The target is a thioredoxin domain-containing protein from Planctomycetia, possibly a single domain of it.

Target sequence: MSEPTREAVDQMQGPVVLEFGATWCPHCQGIQSDMASQLAKHPNVQHVRVEDGKGKPLGRSFRVKLWPTLVFLNNGAVVNQLVRPASDEIAKGFAELTTGGNPSSETISTNRAE

Starting minibinder sequence: GSEISIEEFLRIFRERMKERVEEYKDRKDEETKKELMEFMFEFMDKAFEILLKKLGLSEDNLDDADFSDIRDEMEENGLPDVFKDFFKEVLGDS

The predicted pose of the binder on its target:
């Protein structure tokens, strides 16, 4: 599955979540149940899984450093970006994306590292 | 803290991971599976930290070339295959 260009992502309409990671990464495997649950609750959100790595510019354009990283967009505008999110942060990210409210903050997740 | 090589870390991990996989296979319950996944998270985080130190990098200063170097080190040391092997034992074929 080829990676979309940044231009293509910027032109996507409606709510989108980009999921950056790698299939071998245990943290990426660890969020799959939460992602499936949230996508079922929010069927209008378009989900794009992006295999990140060497020679892959899309993650760099969103400054992705750690996996998984979720980038939430509405009509091409970034409304939230979550790094290694906990379950409650994933749920909040989807809820905020679909309410149409103001994106209020950047979140760097370390909550589940305790 | 003390520093160890990625090679020594992998040896220790494999020994401890075998024990946890056997416990999961014996009990086959969600709590033991959750504990096994959490152990894998800790292993990945520590391996990442070891490789960053080896390359003289920090998380706040990674660019595309730095990320490529970390990925090359992970592949050179067999991390993807280690995780895939354990996922097969715990989760079955994907």

All structures and binding outcomes here are computed predictions, and none comes from an assay.

## Round 1: position 40

Relative to the starting design, arginine in place of Met40 is predicted to bind about the same. On binder helix 2, the arginine keeps methionine's contact with target Pro26 and adds a hydrogen bond to target Gln29. Elsewhere, binder Arg71 gains a salt bridge with target Asp52, while binder Phe87 loses target Pro26. These shifts may cancel, and the starting sequence remains the working design.

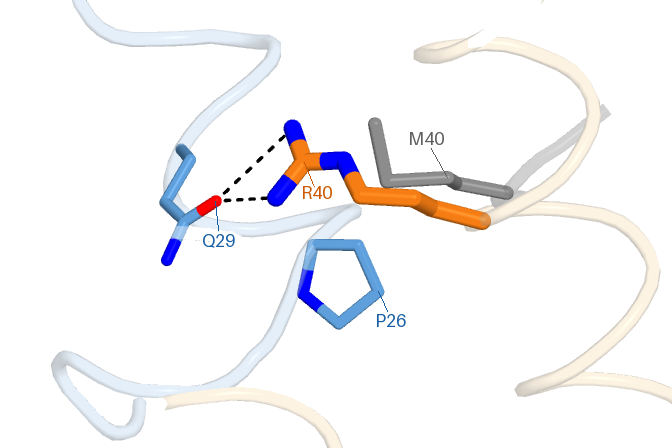
Arginine in place of Met40 beside target Pro26 and Gln29, with the old side chain gray, the new one orange and target residues blue. Throughout, dashed lines are the polar contacts of just the one model drawn; the discussion ignores those that don't recur across predictions.

## Round 2: positions 59, 83 and 87

Should glutamine in place of Glu59, leucine in place of Phe83 and aspartate in place of Phe87 be adopted, the target is expected to be held about equally tightly. Gln59, in a binder loop, only grazes target Leu66. On helix 4, Leu83 still rests against target Trp24 and Pro26, while Asp87 trades packing on target Pro26 and Gln29 for a hydrogen bond to the latter. Individual effects could offset one another, and none of the mutations is kept.

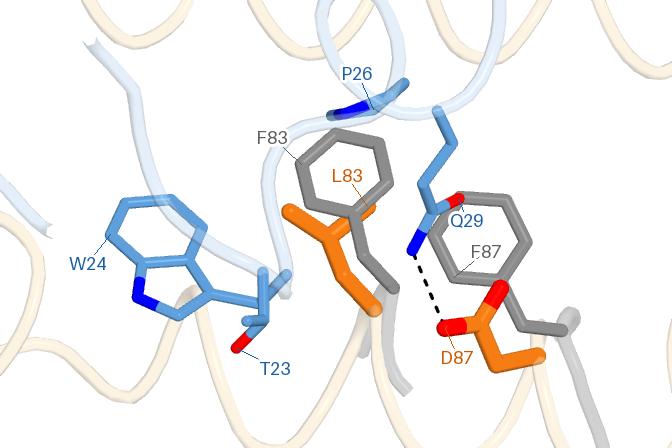
Leucine in place of Phe83 and aspartate in place of Phe87, near target Trp24, Pro26 and Gln29.

## Round 3: position 83

Isoleucine in place of Phe83 is predicted to lower this binder's affinity. The phenylalanine lies against target Trp24 and Pro26, but the variant cannot be placed reliably. Since leucine was tolerated as part of round 2, shape may matter here: isoleucine branches close to the backbone and may fit the space poorly. Phe83 stays.

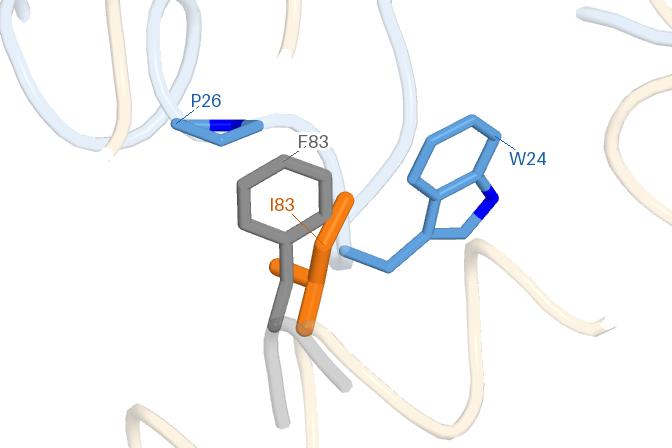
Isoleucine in place of Phe83, with target Trp24 and Pro26.

## Round 4: positions 59, 67 and 80

Tryptophan in place of Glu59, leucine in place of Phe67 and tyrosine in place of Pro80 together shift predicted binding sharply for the worse. In the working design, Glu59 has no lasting target contact, Phe67 on helix 3 meets target Trp67, and Pro80 on helix 4 meets target Trp24. Disturbing the packing at both tryptophans could be costly, but the variant has no trustworthy pose and no single mutation can be blamed. The set is dropped.

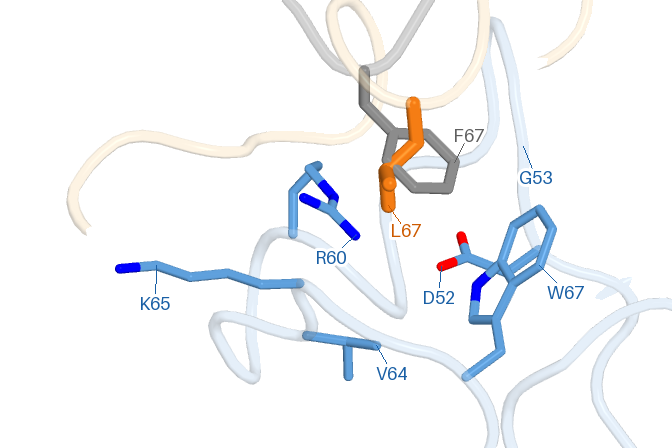
Leucine in place of Phe67, laid onto the earlier pose near target Arg60, Lys65 and Trp67.

## Round 5: position 64

For leucine in place of Asp64, the computed verdict is neutral. The aspartate, early in binder helix 3, forms a salt bridge with target Arg60. Leucine instead leans on target Arg63 and Lys65, and binder Leu62 gains a backbone hydrogen bond to that lysine. The salt bridge appears replaceable, though the working design is unchanged.

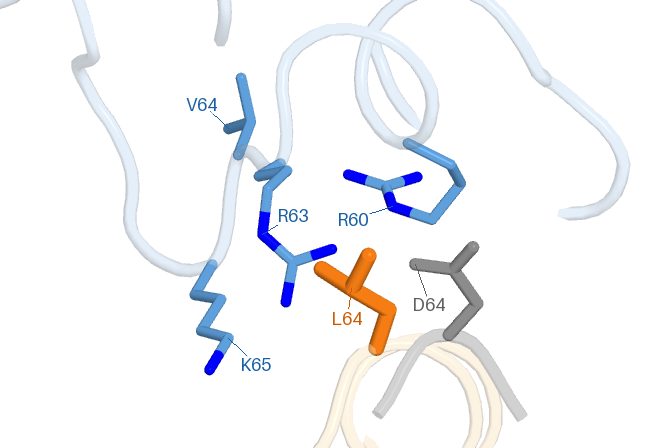
Leucine in place of Asp64 near target Arg60, Arg63 and Lys65, with the old binder laid onto the new pose.

## Round 6: positions 37, 41 and 67

With tyrosine in place of Met37, methionine in place of Phe41 and glutamate in place of Phe67, the binder is expected to bind much as the working design does. On helix 2, Tyr37 firms up a faint contact with target Gln29. Met41 keeps target Pro26 and His27, adds a backbone hydrogen bond to the histidine and loses target Gly30.

Glu67 leaves target Trp67 to pair with target Arg60 and rest against target Lys65, while binder Leu62 and Arg71 gain backbone-mediated hydrogen bonds to the same loop region. These polar contacts may compensate for the missing rings. Nothing is carried forward.

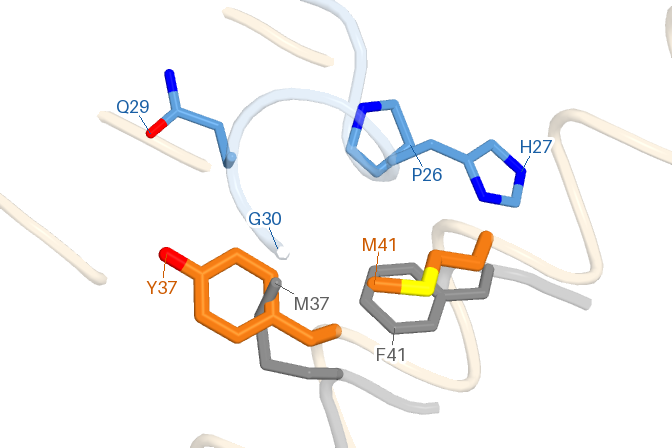
Tyrosine in place of Met37 and methionine in place of Phe41, along target Pro26, His27, Gln29 and Gly30.

## Round 7: position 68

Should alanine in place of Ser68 be adopted, the target is predicted to be held more tightly. The contacts do not explain this: serine only brushes target Lys54, and alanine touches nothing consistently. Alanine favors helices more than serine does, so it may steady binder helix 3. Ala68 enters the working design.

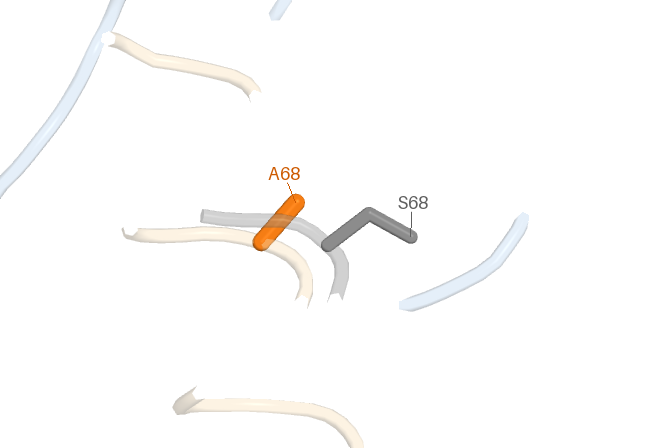
Alanine in place of Ser68, with the old binder laid onto the new pose and no target residue close enough to draw.

## Round 8: positions 44, 80 and 83

Phenylalanine in place of Met44, methionine in place of Pro80 and tyrosine in place of Phe83 are predicted to lower affinity greatly. On helix 2, Phe44 retains target Trp24, Pro26 and His27 and adds target Cys25. Met80 and Tyr83 keep their predecessors' partners, while binder Arg71 loses a hydrogen bond to the backbone of target Lys65. The contacts say little about so large a loss, although bulkier side chains around target Trp24 may crowd one another. The set is discarded.

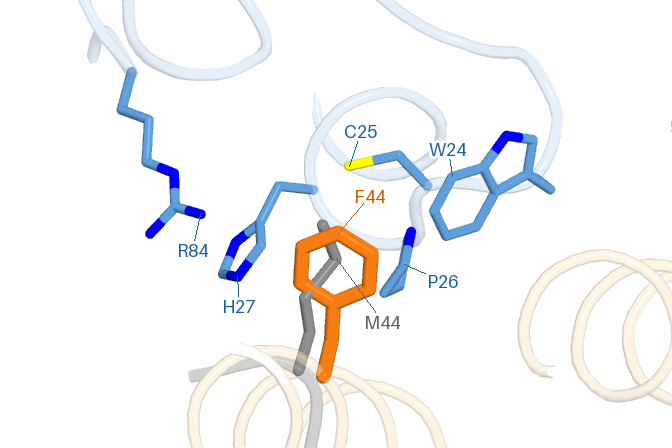
Phenylalanine in place of Met44, with target Trp24, Cys25, Pro26, His27 and Arg84.

## Round 9: position 41

Leucine in place of Phe41, when introduced into the working design, shifts predicted binding unfavorably. It still meets target Pro26 and His27 but misses target Gly30, and binder Phe87 loses target Cys25. The shorter side chain probably covers this surface less well. Methionine also missed the glycine in round 6, but came with a new hydrogen bond and other mutations. Phe41 stays.

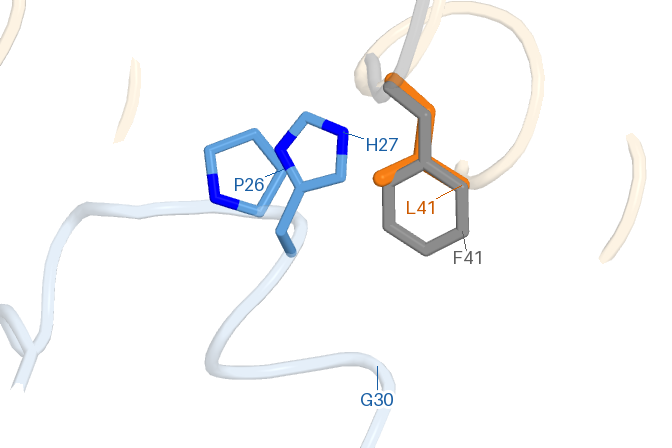
Leucine in place of Phe41, facing target Pro26, His27 and Gly30.

## Round 10: position 80

For glutamate in place of Pro80, the computed verdict is a large loss. Proline sits against target Trp24, whereas the variant yields no dependable pose. A flexible, charged side chain is probably a poor substitute against that indole ring, and proline may also shape the start of binder helix 4. Every variant so far that replaces it is predicted to fare much worse, and Pro80 is retained.

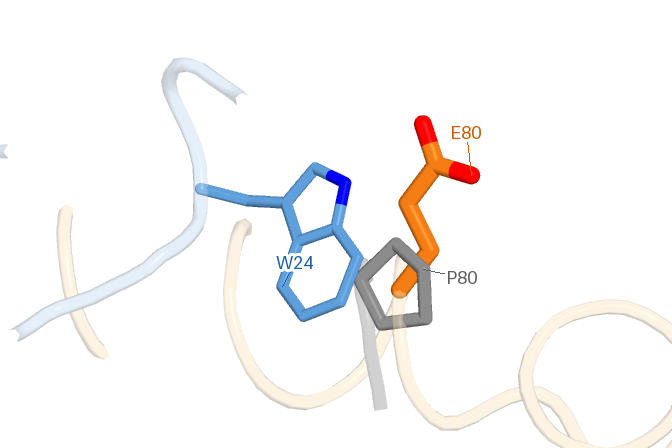
Glutamate in place of Pro80, beside target Trp24.

## Round 11: position 71

Relative to the working design, glutamate in place of Arg71 is predicted to bind worse. The arginine, on binder helix 3, lies against target Trp67 and hydrogen-bonds to the backbone of target Lys65, despite sitting near the like charge of target Arg60. Glutamate moves to target Gly53 and Lys54, bonding to the latter's backbone, and binder Phe67 loses target Leu66. Lost contact with this loop seems to outweigh any relief from repulsion, so Arg71 stays.

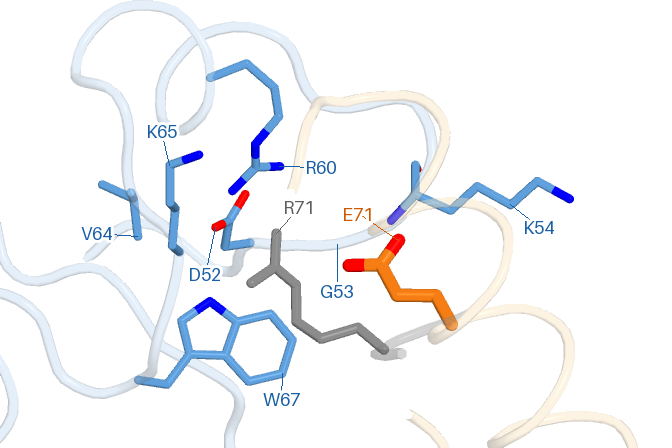
Glutamate in place of Arg71, among target Gly53, Lys54, Arg60, Lys65 and Trp67.

## Round 12: position 83

Should tyrosine in place of Phe83 be adopted, the target is expected to be held more weakly. The ring still meets target Trp24 and Pro26, but binder Phe41 loses target Gly30. The added hydroxyl may be awkward in this nonpolar cluster and nudge its neighbors. Tyrosine could thus account for part of the loss in round 8, and it is not kept.

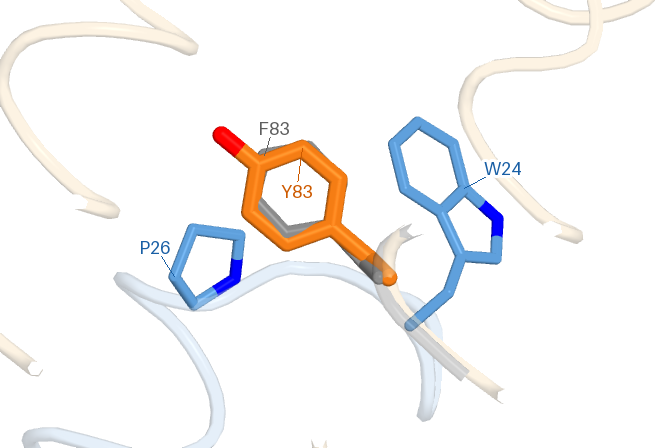
Tyrosine in place of Phe83, against target Trp24 and Pro26.

## Round 13: position 64

Proline in place of Asp64 is predicted to raise affinity. In the current pose, aspartate contacts only target Arg63, whereas proline also reaches target Arg60 and Lys65. Its ring can lie against the hydrocarbon stems of these basic residues. Leucine made similar contacts without a gain, so proline's rigidity near the start of helix 3 may be what helps. Pro64 joins the working design.

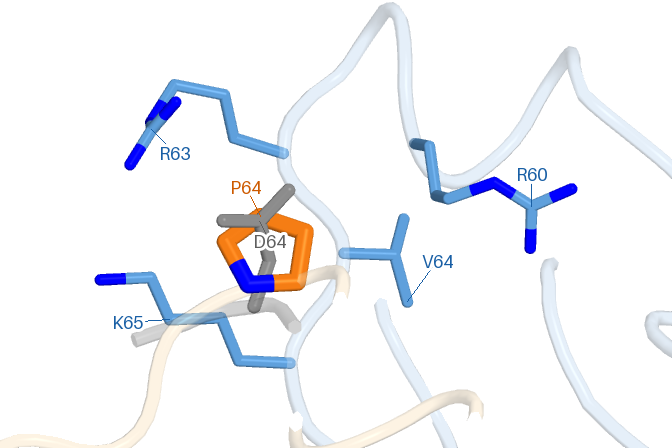
Proline in place of Asp64, with target Arg60, Arg63, Val64 and Lys65.

## Round 14: positions 37, 40 and 79

Phenylalanine in place of Met37, isoleucine in place of Met40 and isoleucine in place of Leu79 together move predicted binding far in the unfavorable direction. Of the original residues, Met40 rests on target Pro26, Met37 skims target Pro26 and Gln29, and Leu79 on helix 4 skims target Trp24. The variant's pose is too uncertain to read, so the cause is unresolved, though branched isoleucines might disturb the binder's own helices. None is kept.

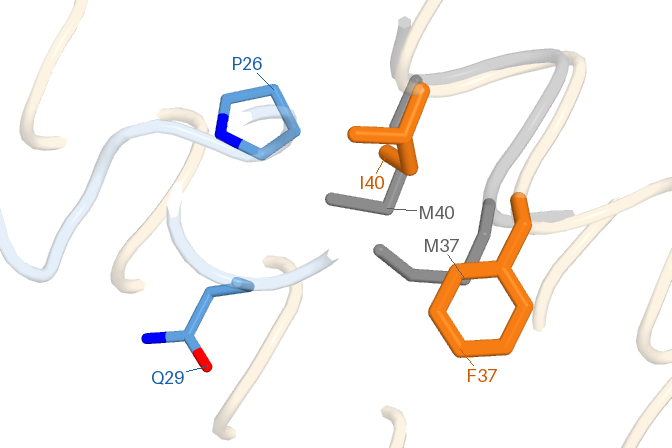
Phenylalanine in place of Met37 and isoleucine in place of Met40, laid onto the earlier pose near target Pro26 and Gln29.

## Round 15: position 67

For glutamine in place of Phe67, the predicted result is a heavy loss. The binder's phenylalanine now spans target Lys65, Leu66 and Trp67, while glutamine makes only glancing contact with target Val64 and Lys65. It apparently supplies neither the ring's packing nor the salt bridge that glutamate formed in round 6. Phe67 remains.

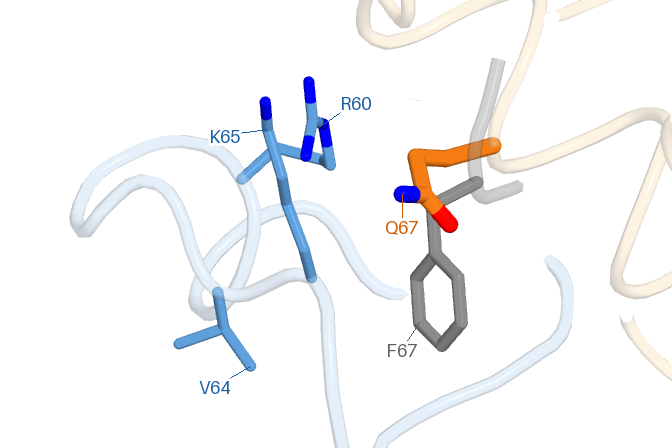
Glutamine in place of Phe67 near target Arg60, Val64 and Lys65, with the old binder laid onto the new pose.

## Round 16: positions 71, 84 and 91

Relative to the working design, the combination of tyrosine in place of Arg71, methionine in place of Lys84 and phenylalanine in place of Leu91 is predicted to bind far better. Tyr71 gives up arginine's salt bridge with target Asp52 and its contacts with target Gly53, but removes the positive charge near target Arg60. It lies against target Leu66 and Trp67 and hydrogen-bonds to the tryptophan's backbone.

On helix 4, Met84 meets target Trp24 as lysine did, now without a charge, and position 91 still has no consistent target contact. Binder Met37, Met44 and Ala68 gain packing on target Pro26, Cys25 and Lys54, respectively, suggesting a closer fit overall. The credit cannot be divided, and all three mutations are carried forward.

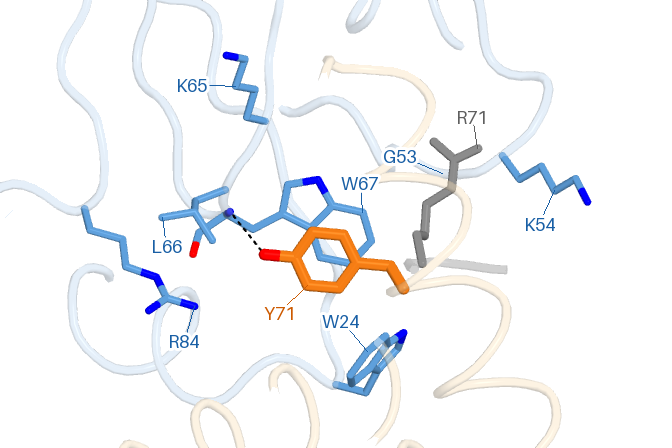
Tyrosine in place of Arg71, near target Gly53, Lys65, Leu66 and Trp67.

## Round 17: position 65

Should glutamate in place of Ala65 be adopted, the target is expected to be held about as tightly as before. From binder helix 3, either residue only grazes target Arg60, and no salt bridge forms. An opposite charge nearby does not seem enough by itself, so Ala65 stays.

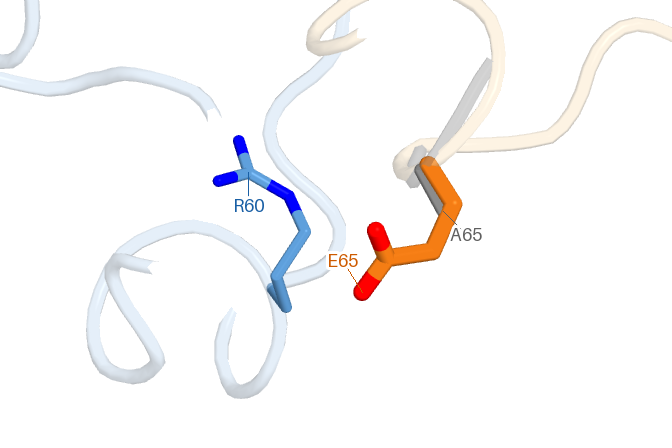
Glutamate in place of Ala65, near target Arg60.

## Round 18: position 71

Phenylalanine in place of Tyr71 is predicted to lower affinity. Without the hydroxyl, the hydrogen bond to the backbone of target Trp67 disappears, and the ring leaves target Leu66 for target Gly53, Lys54 and Arg60 while still touching the tryptophan. Binder Asp63 gains a salt bridge with target Arg63, and binder Pro64 and Phe67 reach target Arg60, but they lose target Lys65 and Leu66, respectively. Binder Met44 also loses target Cys25. The hydroxyl probably anchors the ring and its surroundings, and Tyr71 is kept.

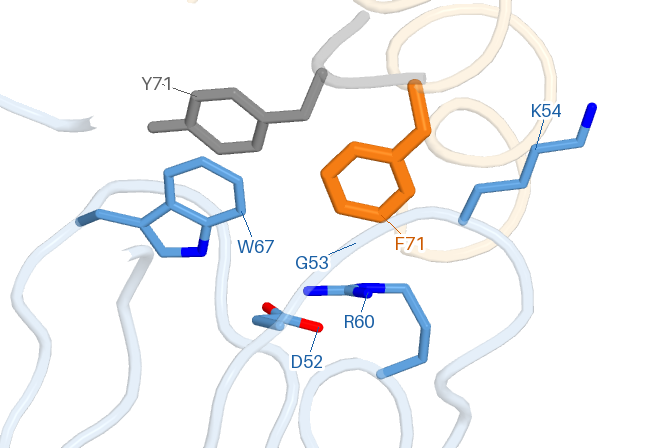
Phenylalanine in place of Tyr71 near target Gly53, Lys54, Arg60 and Trp67, with the old binder laid onto the new pose.

## Round 19: position 68

Phenylalanine in place of Ala68 shifts predicted binding strongly for the worse. Alanine now touches target Lys54, while the ring also reaches target Asp52, Gly53, Arg60 and Trp67. Binder Tyr71 gains a hydrogen bond to the backbone of target Lys65 but loses target Leu66, and binder Met37 and Glu75 lose target Pro26 and Trp24, respectively. The bulk may wedge the partners out of their earlier fit. Ala68 stays.

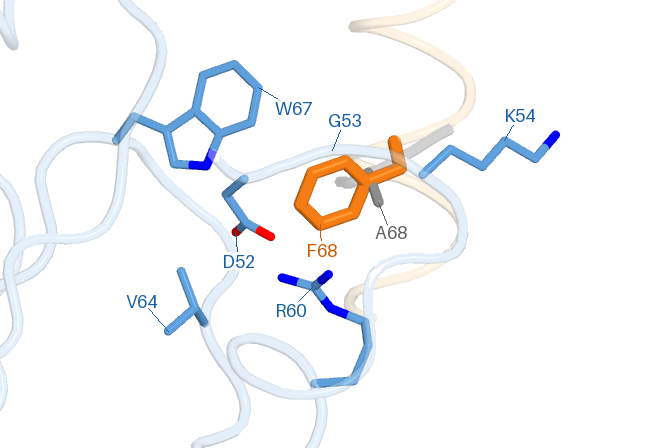
Phenylalanine in place of Ala68, among target Asp52, Gly53, Lys54, Arg60 and Trp67.

## The resulting design

The best design is that of round 16, carrying Pro64, Ala68, Tyr71, Met84 and Phe91. It is predicted to bind far better than the starting design, with a confidently modelled interface.

Final sequence: GSEISIEEFLRIFRERMKERVEEYKDRKDEETKKELMEFMFEFMDKAFEILLKKLGLSEDNLDPADFADIYDEMEENGLPDVFMDFFKEVFGDS

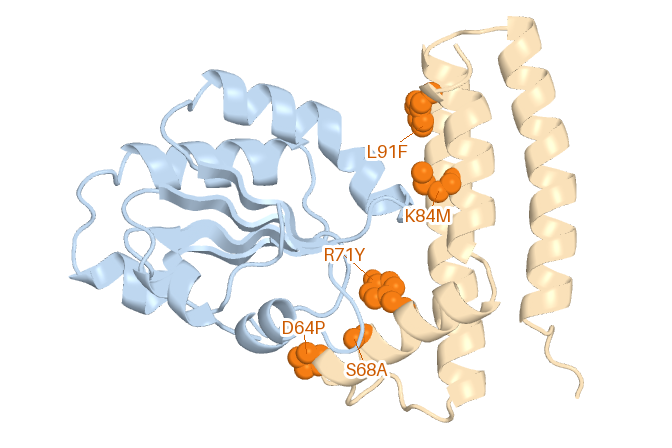
The whole final complex, with the target pale blue, the binder pale orange and the side chains that differ from the start as orange spheres.

## What the target wants

The predictions favor closely fitted, mostly nonpolar cover over target Trp24, Cys25, Pro26 and His27. Binder Phe41, Met44, Pro80 and Phe83 form its center, with Met74, Met84 and Phe87 around it. They favor keeping proline at 80 and phenylalanine at 41 and 83, although methionine at 41 and leucine at 83 are tolerated in combinations. Binder positions 40 and 87, near target Gln29, appear able to take polar residues.

At target Lys65, Leu66 and Trp67, the predictions favor phenylalanine at binder position 67 and tyrosine at 71, where both ring and hydroxyl seem useful. Nearby, they favor a rigid proline at 64 and a small alanine at 68. Binder Asp45 and Asp69 form modelled salt bridges with target Arg84 and Lys54, respectively, but neither has been varied.

The predictions argue against leucine at binder position 41, glutamine at 67, a bulky ring at 68, glutamate at 71 or 80, and isoleucine or tyrosine at 83. Extra contacts or a complementary charge do not reliably improve predicted binding, and the favored changes appear to be those that keep the binder seated on both target patches at once.